The target was the alkylhydroperoxidase AhpD family core domain protein from Erysipelotrichales.

Target sequence, possibly a single domain of the protein: MNRIEKAKQMEKAHFPKVSFLQEDPEMQQIMKLHLFADVYGHGTLDFTMREYITLAVMAANNAEELITDHVKALLETGTPPQLILEVIYQIIPYAGLLKAHQALNYVHQALQELTNPEEPEIGSTVTEETRFQKGFDAQCSVFSQDAIQGGHDAAAIDLKHMQRYLSAHCFGDFYTRKGLDMRQRELLTFCTIASLGGCENQLRAHAKANLQAGNTRATLIEAITQCQPYIGFPRTLNAIQIIEEVSTTQ

Starting minibinder sequence: DDELDRQIDALEQQIEDVEAEIQDLQFQLFAAAANDDEEAAKKLRKQARKNYKRLTQLQQQFQELREQRFRQRGGQSSDSGDGPFII

The two are predicted to dock like this:
């Protein structure tokens, strides 16, 4: 099957609506061929995870008008709305509340158009009393306990609050939530950080955390390939360099 | 505790089985879309939704048992050396 036929098949099967570049039909065709044939046609990463990655990157980059196309594509796979929300929630500690809030407005708008109102299940598994320790334990599952504890022990008195927020909030309030597992949360986190740019230390740490969580070099390369049309080649190639660095020194 | 390890292994297998079933349903959804069979697609989406609910329940149980095992084993660590903030 040639590139044109692959792209048409992918679009027909998965994307009821494609909203980008409507006023630029020549460029739209170029991007559809690259996106639906090259990017979606590369590797073995399943369609649902590709859409989760795409939503996270779009939210982190303020591409809100395109979010609804991908929410609809996910709903066509039978993906529960709660999992779509969890993808956007996961970016909050890394991209910030404002980007996530903006993206969630479009996600909720799309969900209201397509579903009967049902109250989502509560996703939290922590309480005020447990969030720190459960967050600390989640950190230790993908980083070393010595490194996490060492960070807490070494933090200056005026920075101890920030160290506590990493354990209790970043991990305790988010990584412990139902729906997405640690491998999915780490893969989304890696792609979110890569899309921000200028976060190489954090990107390197999360590349290692992905490997510890059970994702492979191949999965990381496939995930960043999925990001490429949205973040451009420079950030993609920087992320690839980091993947190579951590996967060859293991 | 060997029983905890067996429970974790059993949950992991059940998770893999449900994940495989979801992938099969997604393949069938792809085929239904290619044949313009919306009635089949609606049934398959409903089946996928039920399997996602099952998967979430299994993942929650798996995570709870893994946390229990981690605490019983004293939270072993193998690496250090990064800066004080790991996000």
């Amino acid at each position: 099957m040639n590139r044109i036929e692959k792209a048409k098949q992918m679009e027909k099967a998965h994307f009821p609506k494609v909203s980008f570049l409507q006023e630029d039909p020549e460029m739209q065709q170029i991007m559809k061929l690259h996106l639906f044939a090259d990017v979606y046609g590369h590797g073995t990463l399943d369609f649902t995870m590709r859409e989760y990655i795409t939503l996270a990157v779009m939210a982190a980059n303020n591409a809100e008008e395109l979010i609804t196309d991908h929410v609809k594509a996910l709903l066509e796979t039978g993906t529960p709305p709660q999992l779509i929300l969890e993808v956007i929630y996961q970016i909050i500690p890394y991209a910030g509340l404002l980007k996530a809030h903006q993206a969630l407005n479009y996600v909720h708008q799309a969900l209201q158009e397509l579903t009967n109102p049902e109250e989502p299940e509560i996703g939290s598994t922590v309480t005020e009393e447990t969030r720190f320790q459960k967050g600390f334990d989640a950190q230790c599952s993908v980083f070393s306990q010595d490194a996490i504890q060492g960070g807490h022990d070494a933090a200056a008195i005026d920075l101890k609050h920030m160290q506590r927020y990493l354990s209790a909030h970043c991990f305790g309030d988010f990584y412990t939530r139902k729906g997405l597992d640690m491998r999915q949360r780490e893969l989304l986190t890696f792609c979110t950080i890569a899309s921000l740019g200028g976060c190489e230390n954090q990107l390197r740490a999360h590349a290692k955390a992905n490997l510890q969580a059970g994702n492979t070099r191949a999965t990381l390369i496939e995930a960043i390939t999925q990001c490429q049309p949205y973040i451009g080649f420079p950030r993609t190639l920087n992320a690839i360099q980091i993947i190579e660095e951590v996967s060859t020194t293991q | 505790d060997d029983e905890l390890d067996r429970q974790i292994d059993a949950l992991e297998q059940q998770i893999e089985d449900v994940e495989a079933e979801i992938q099969d349903l997604q393949f069938q959804l792809f085929a239904a879309a290619a044949n313009d069979d919306e009635e089949a697609a609606k049934k398959l989406r409903k089946q996928a939704r039920k399997n996602y609910k099952r998967l979430t329940q299994l993942q929650q149980q798996f995570q709870e048992l893994r946390e229990q095992r981690f605490r019983q084993r004293g939270g072993q660590s193998s690496d250090s050396g990064d800066g004080p903030f790991i996000i």

All structures and outcomes described here were computed from models of the binding interface, and none was measured.

The first candidate changed leucine 29 to asparagine in the binder's first helix, and computed binding went down. Neither it nor the starting design could be placed reliably on the target, so no contact explained the decline. The starting design remained the running best.

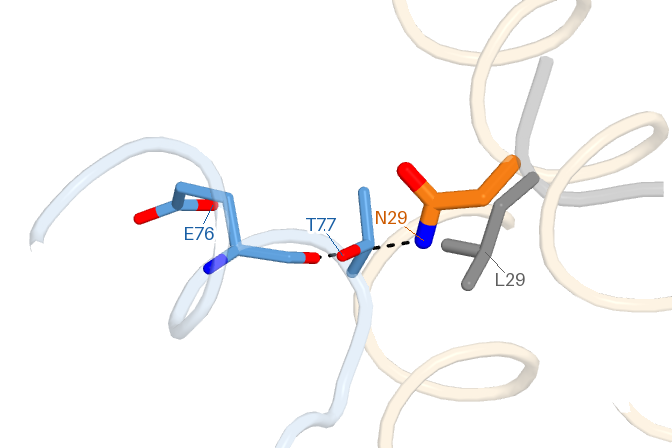
Leucine 29 to asparagine, with the old side chain in gray, the new one in orange and target residues Glu76 and Thr77 in blue. These views use one predicted model apiece and draw its polar contacts as dashes; the text follows the consensus of the predictions, so the two can differ.

Changing alanine 48 to glutamine and arginine 71 to glutamine, both in the binder's second helix, also lowered computed binding. The binder's position was still uncertain, and the effects of the two changes could not be separated. Neither was kept.

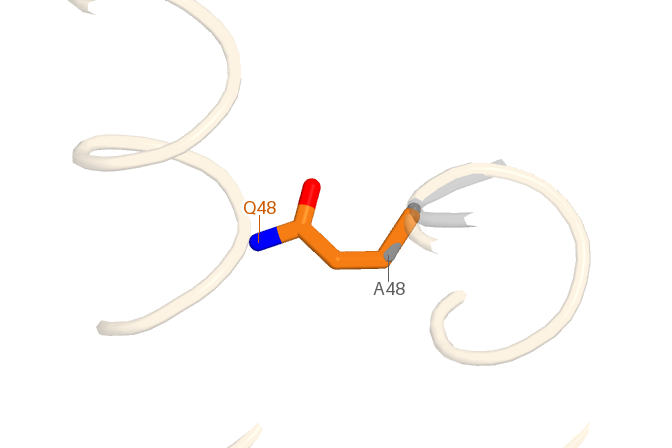
Alanine 48 to glutamine, with the old binder laid onto the new pose and no target residue near enough to draw.

With glutamine 59 changed to asparagine in the second helix, computed binding stayed about level. The new side chain, an amide one carbon shorter, rested against the target's Asp181. That contact brought no clear advantage, and the starting design was retained.

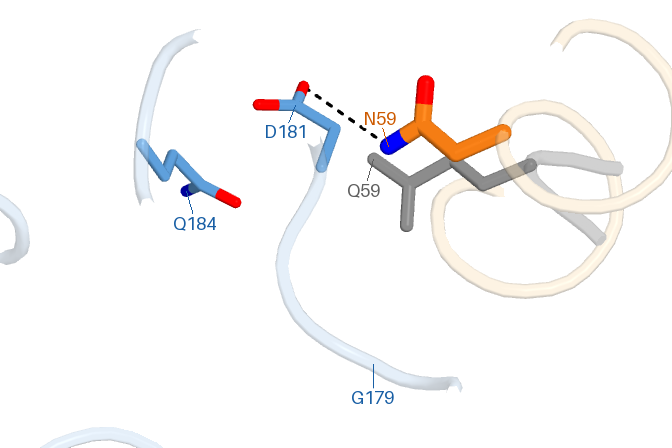
Glutamine 59 to asparagine, beside target residues Gly179, Asp181 and Gln184.

The next candidate changed tyrosine 52 to phenylalanine in the second helix, and computed binding went up. Whereas the tyrosine version had no dependable placement, Phe52 lay against the target's Gly78, Thr79, Pro80 and Leu83. The two rings differ only by a hydroxyl group, which is costly to bury without a hydrogen-bond partner, so this largely nonpolar patch probably suited the bare ring better. The candidate became the running best.

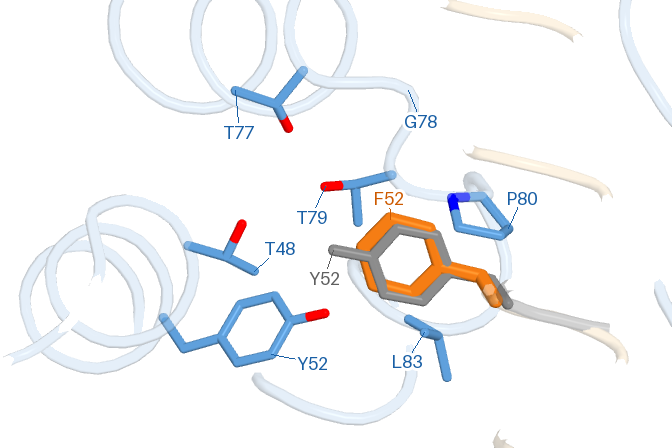
Tyrosine 52 to phenylalanine, with target residues including Gly78, Thr79, Pro80 and Leu83.

When phenylalanine 30 was changed to tyrosine in the first helix and lysine 53 to glutamine in the second, computed binding fell sharply. In the running best, Phe30 met the target's Gln9, Ala13 and His14, while Lys53 had no consistent partner. The candidate lacked a well-defined binding mode and was discarded. The added hydroxyl was a plausible cause, although this pair did not isolate it.

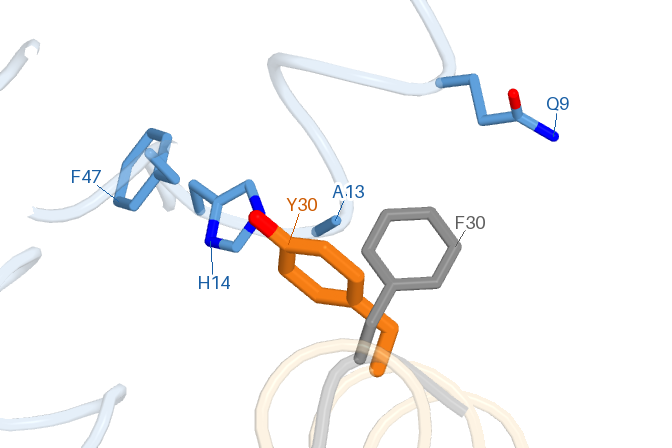
Phenylalanine 30 to tyrosine, laid onto the earlier pose near target residues Gln9, Ala13, His14 and Phe47.

Changing the binder's glutamine 59 to glutamate sent computed binding far down. Gln59 had lain against the target's Asp181, and with glutamate the binder could no longer be positioned with confidence. Since neutral asparagine had been tolerated here, albeit in the starting design, repulsion between two acidic side chains was a reasonable explanation. Glutamine stayed.

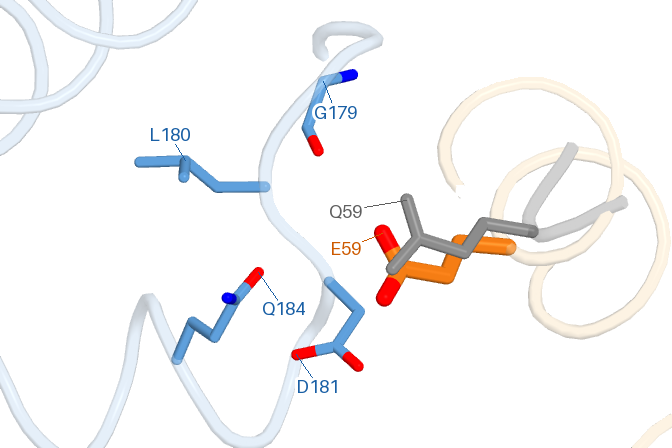
Glutamine 59 to glutamate, near target residues Gly179, Leu180, Asp181 and Gln184.

A change of arginine 45 to histidine, in the second helix, produced a large drop in computed binding. Arg45 had contacted the target's Glu76 and Gly78, forming a salt bridge with the glutamate. Histidine is shorter and mostly uncharged, and probably could not maintain that pairing. The predicted arrangement became unreliable, and the change was set aside.

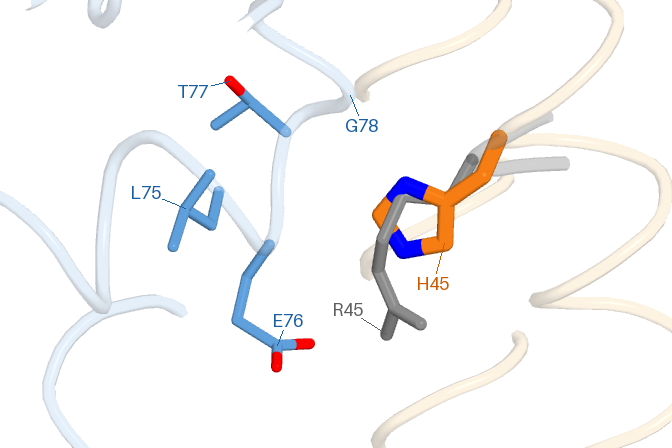
Arginine 45 to histidine, beside target residues Leu75, Glu76, Thr77 and Gly78.

One turn along the same helix, alanine 48 was changed to lysine, and computed binding went down steeply. The alanine had only grazed the target's Thr77 and Gly78, yet the lysine version found no settled position. A light contact need not mean spare room: the long, charged side chain may have crowded this part of the target. Alanine was retained.

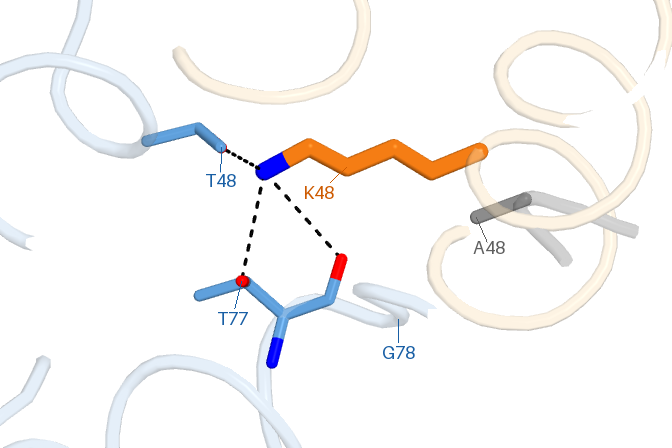
Alanine 48 to lysine, with target residues Thr48, Thr77 and Gly78.

Another candidate combined arginine 45 to leucine with phenylalanine 52 to aspartate, and its computed binding was much lower. Leucine could not reproduce the salt bridge to the target's Glu76, and aspartate put a charge where the ring had covered the target's Pro80 and Leu83. Either could have accounted for the loss of a credible docked structure, and the running best stood.

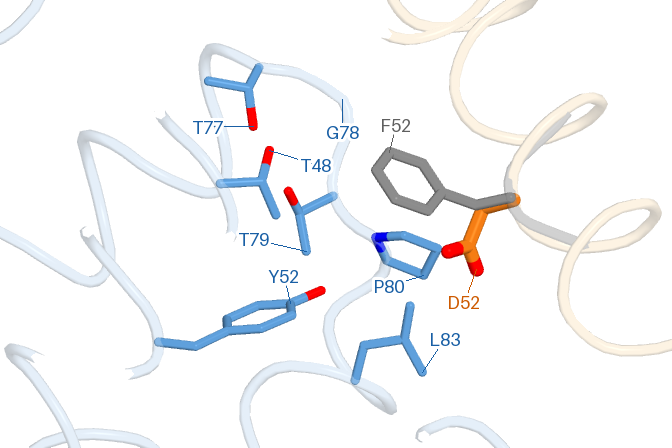
Phenylalanine 52 to aspartate, laid onto the earlier pose among target residues including Gly78, Thr79, Pro80 and Leu83.

Alanine 33 to glutamate in the first helix, together with serine 80 to arginine in the binder's tail, brought computed binding down heavily. Ala33 had brushed the target's Ala13, and Ser80 had made no lasting contact. The candidate's placement was too uncertain to interpret, and the sparse earlier contacts did not explain so large a loss. Both changes were dropped.

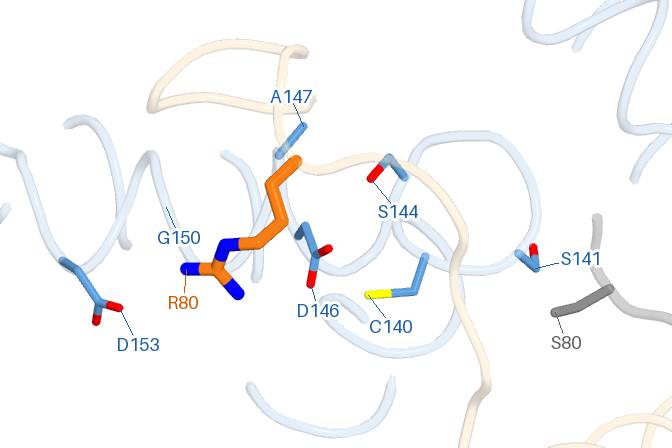
Serine 80 to arginine, laid onto the earlier pose near target residues including Ser144, Asp146 and Asp153.

With arginine 45 changed to asparagine and the tail's phenylalanine 85 to threonine, computed binding again fell a long way. No trustworthy arrangement remained, and the candidate was rejected. Phe85 had lacked a regular partner, so suspicion rested on the lost salt bridge to the target's Glu76. Every replacement of Arg45 had accompanied a large decline, though only histidine had been tested alone.

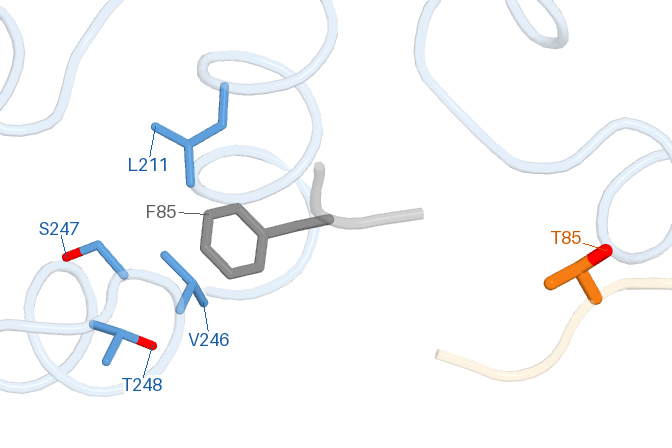
Phenylalanine 85 to threonine, laid onto the earlier pose with target residues Leu211, Val246, Ser247 and Thr248.

Changing glutamine 26 to proline in the first helix and glutamine 60 to histidine in the second greatly reduced computed binding. Gln26 had hydrogen-bonded to the target's Thr48 and leaned on its Thr77, whereas Gln60 only skimmed the target's Thr125 and Lys178. Proline cannot make that hydrogen bond and tends to disrupt helices, which may explain why the binder lost its defined position, although histidine could have contributed. Neither change was carried forward.

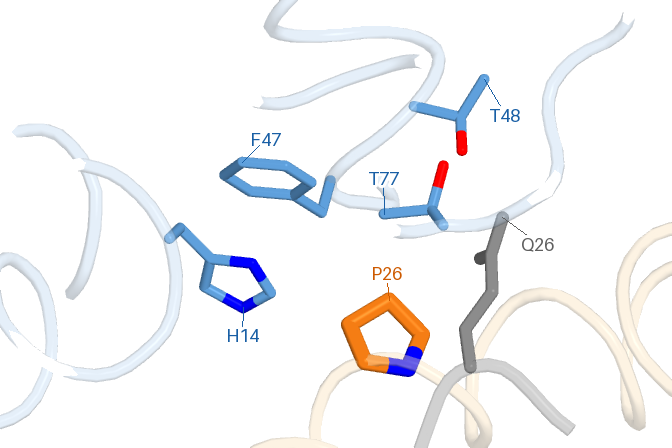
Glutamine 26 to proline, near target residues His14, Phe47, Thr48 and Thr77.

In the tail, changing aspartate 82 to glutamate left computed binding essentially unchanged. Neither acidic side chain held a persistent contact. Farther along, the backbones of the binder's Ile86 and Ile87 gained hydrogen bonds to the target's Gln139 and Tyr94, respectively, and Ile87 met the target's Leu166. These additions yielded no clear benefit, and the running best was kept.

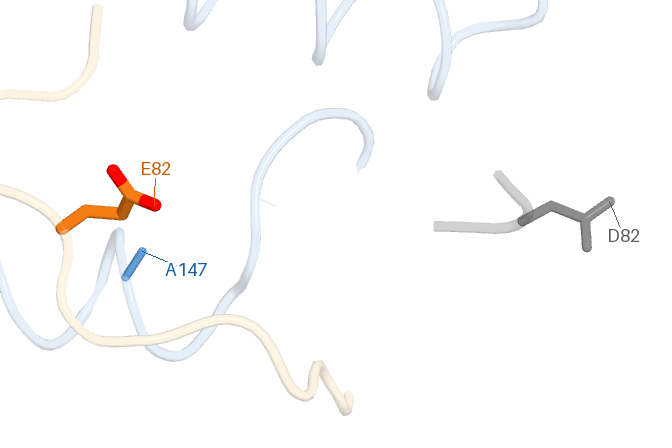
Aspartate 82 to glutamate, with the old binder laid onto the new pose near target residue Ala147.

The following candidate changed alanine 33 to arginine and isoleucine 87 to arginine, and computed binding rose sharply. Where Ala33 had scarcely reached the target's Ala13, Arg33 lay against both Ala13 and Glu76. At the tip of the tail, Ile87's contact with the target's Phe143 gave way to a hydrogen bond from the Arg87 backbone to the target's Gln202. The binder's Phe30 also exchanged the target's Gln9 for Phe47 and Thr77, and the binder's Asp82 gained a salt bridge with the target's Lys208.

A long, positive side chain near the target's Glu76 was a plausible source of the gain, consistent with the earlier decline when position 33 carried glutamate. Neither candidate isolated that position, however. Both arginines joined Phe52 in the running best.

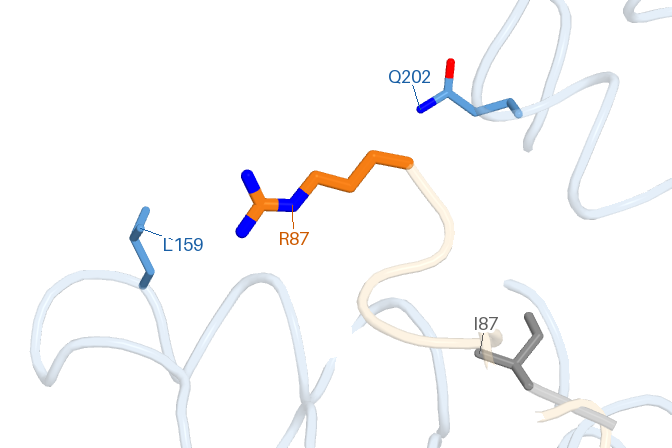
Isoleucine 87 to arginine, with the old binder laid onto the new pose near target residues Leu159 and Gln202.

The binder's phenylalanine 30 was then changed to tyrosine on its own, and computed binding dropped steeply. Phe30 had nestled among the target's Ala13, His14, Phe47 and Thr77, of which Tyr30 retained only Ala13. The binder also lost the contact of Gln60 with the target's Lys178 and the hydrogen bond of Arg87 to the target's Gln202. The site apparently accommodated a plain ring much better than one bearing a hydroxyl, and phenylalanine stayed.

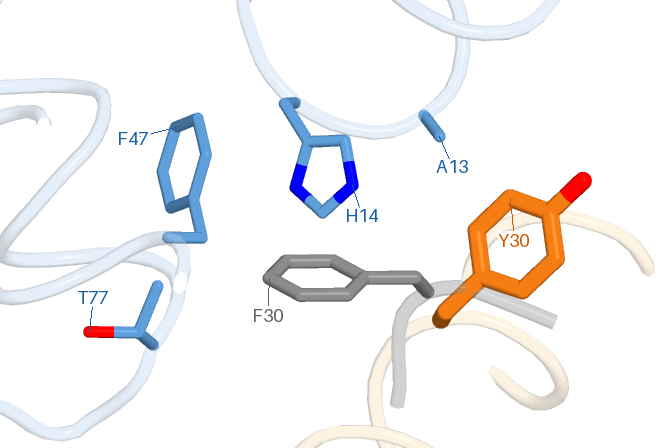
Phenylalanine 30 to tyrosine, with target residues Ala13, His14, Phe47 and Thr77.

After glutamate 19 was changed to phenylalanine in the first helix and serine 77 to arginine in the tail, computed binding held roughly steady. Glu19 had sat near the like charge of the target's Asp181, whereas Phe19 lightly touched the target's Asp46. Ser77's hydrogen bond to the target backbone at Cys140 was replaced by contact between Arg77 and the target's Ser141. The tail also lost contacts with the target's Leu166 and Gln202. Relief of repulsion may have offset these losses, or none may have mattered much. The candidate was not adopted.

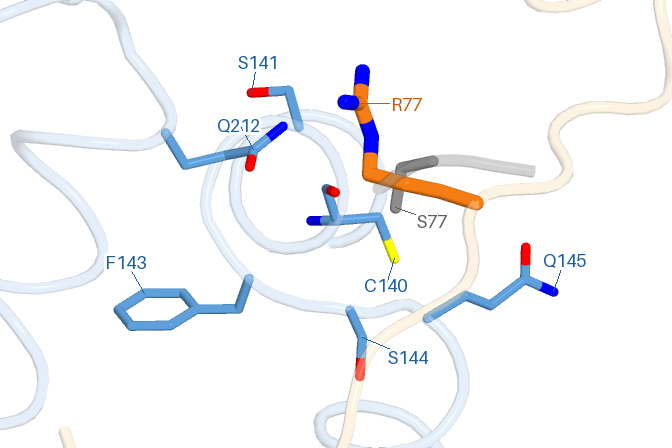
Serine 77 to arginine, near target residues including Cys140, Ser141 and Phe143.

Changing threonine 56 to isoleucine and glycine 74 to threonine, both in the second helix, raised computed binding. Thr56 had only just reached the target's Gly179, while Ile56 sat against both Gly179 and Leu83, plausibly extending the nonpolar contact made by the binder's Phe52. Gly74 had grazed the target's Gln145, and Thr74 had no stable partner. The binder also shifted: Arg33 gained a hydrogen bond to the target backbone at Glu76, and the tail lost its contacts with the target's Lys208, Leu166 and Gln202. The gain could not be assigned to either change alone, and both were kept.

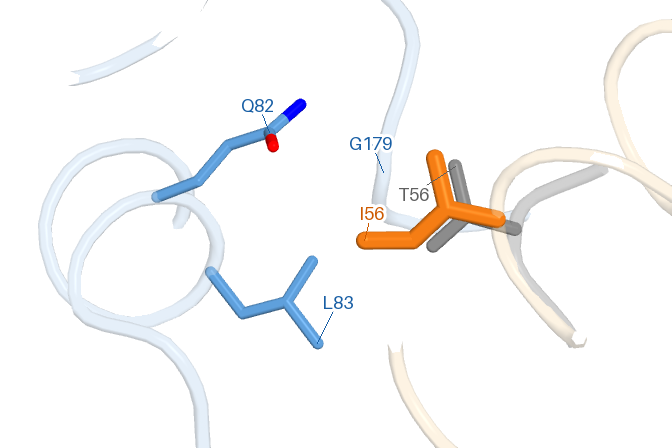
Threonine 56 to isoleucine, beside target residues Gln82, Leu83 and Gly179.

That candidate was the best design overall, carrying Arg33, Phe52, Ile56, Thr74 and Arg87 in place of the starting residues. Its computed binding was far above that of the starting design, and its interface was predicted with confidence.

Final minibinder sequence: DDELDRQIDALEQQIEDVEAEIQDLQFQLFAARANDDEEAAKKLRKQARKNFKRLIQLQQQFQELREQRFRQRTGQSSDSGDGPFIR

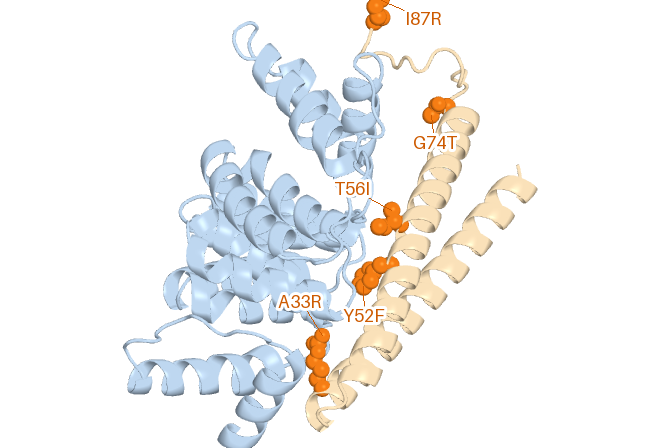
The whole final complex, with the target in pale blue, the binder in pale orange and the side chains that differ from the start as orange spheres.

Taken together, the predictions favored a binder presenting a plain aromatic ring from each helix. Phe30 occupied the target site formed by Ala13, His14, Phe47 and Thr77, while Phe52 covered the target's Gly78 to Pro80 and Leu83. Nonpolar side chains accompanied them, with Leu29 against the target's Thr77 and Ile56 against its Leu83 and Gly179. The amide of the binder's Gln26 supplied hydrogen bonds to the target's Thr48 and Thr77.

Around this core, the models favored long, positive side chains facing acidic ones. The binder's Arg33 and Arg45 formed salt bridges with the target's Glu76, and its Arg49 and Lys53 did so with the target's Glu118. With the charges reversed, the binder's Asp36 and Glu67 paired with the target's Lys12 and Lys134, respectively. Among these charged positions, only Arg45 was tested in isolation. In the tail, Phe85 finished against the target's Phe132, Phe136 and Gln149, and Ile86 against its Gln133, but tail contacts varied between candidates and were a weak guide to computed binding.

The predictions disfavored tyrosine at binder positions 30 and 52, loss of arginine at 45, lysine in place of the small Ala48, and a negative charge at 59 beside the target's Asp181. Proline at 26 and acidic residues at 33 or 52 also appeared best avoided, although each was tested only alongside another change.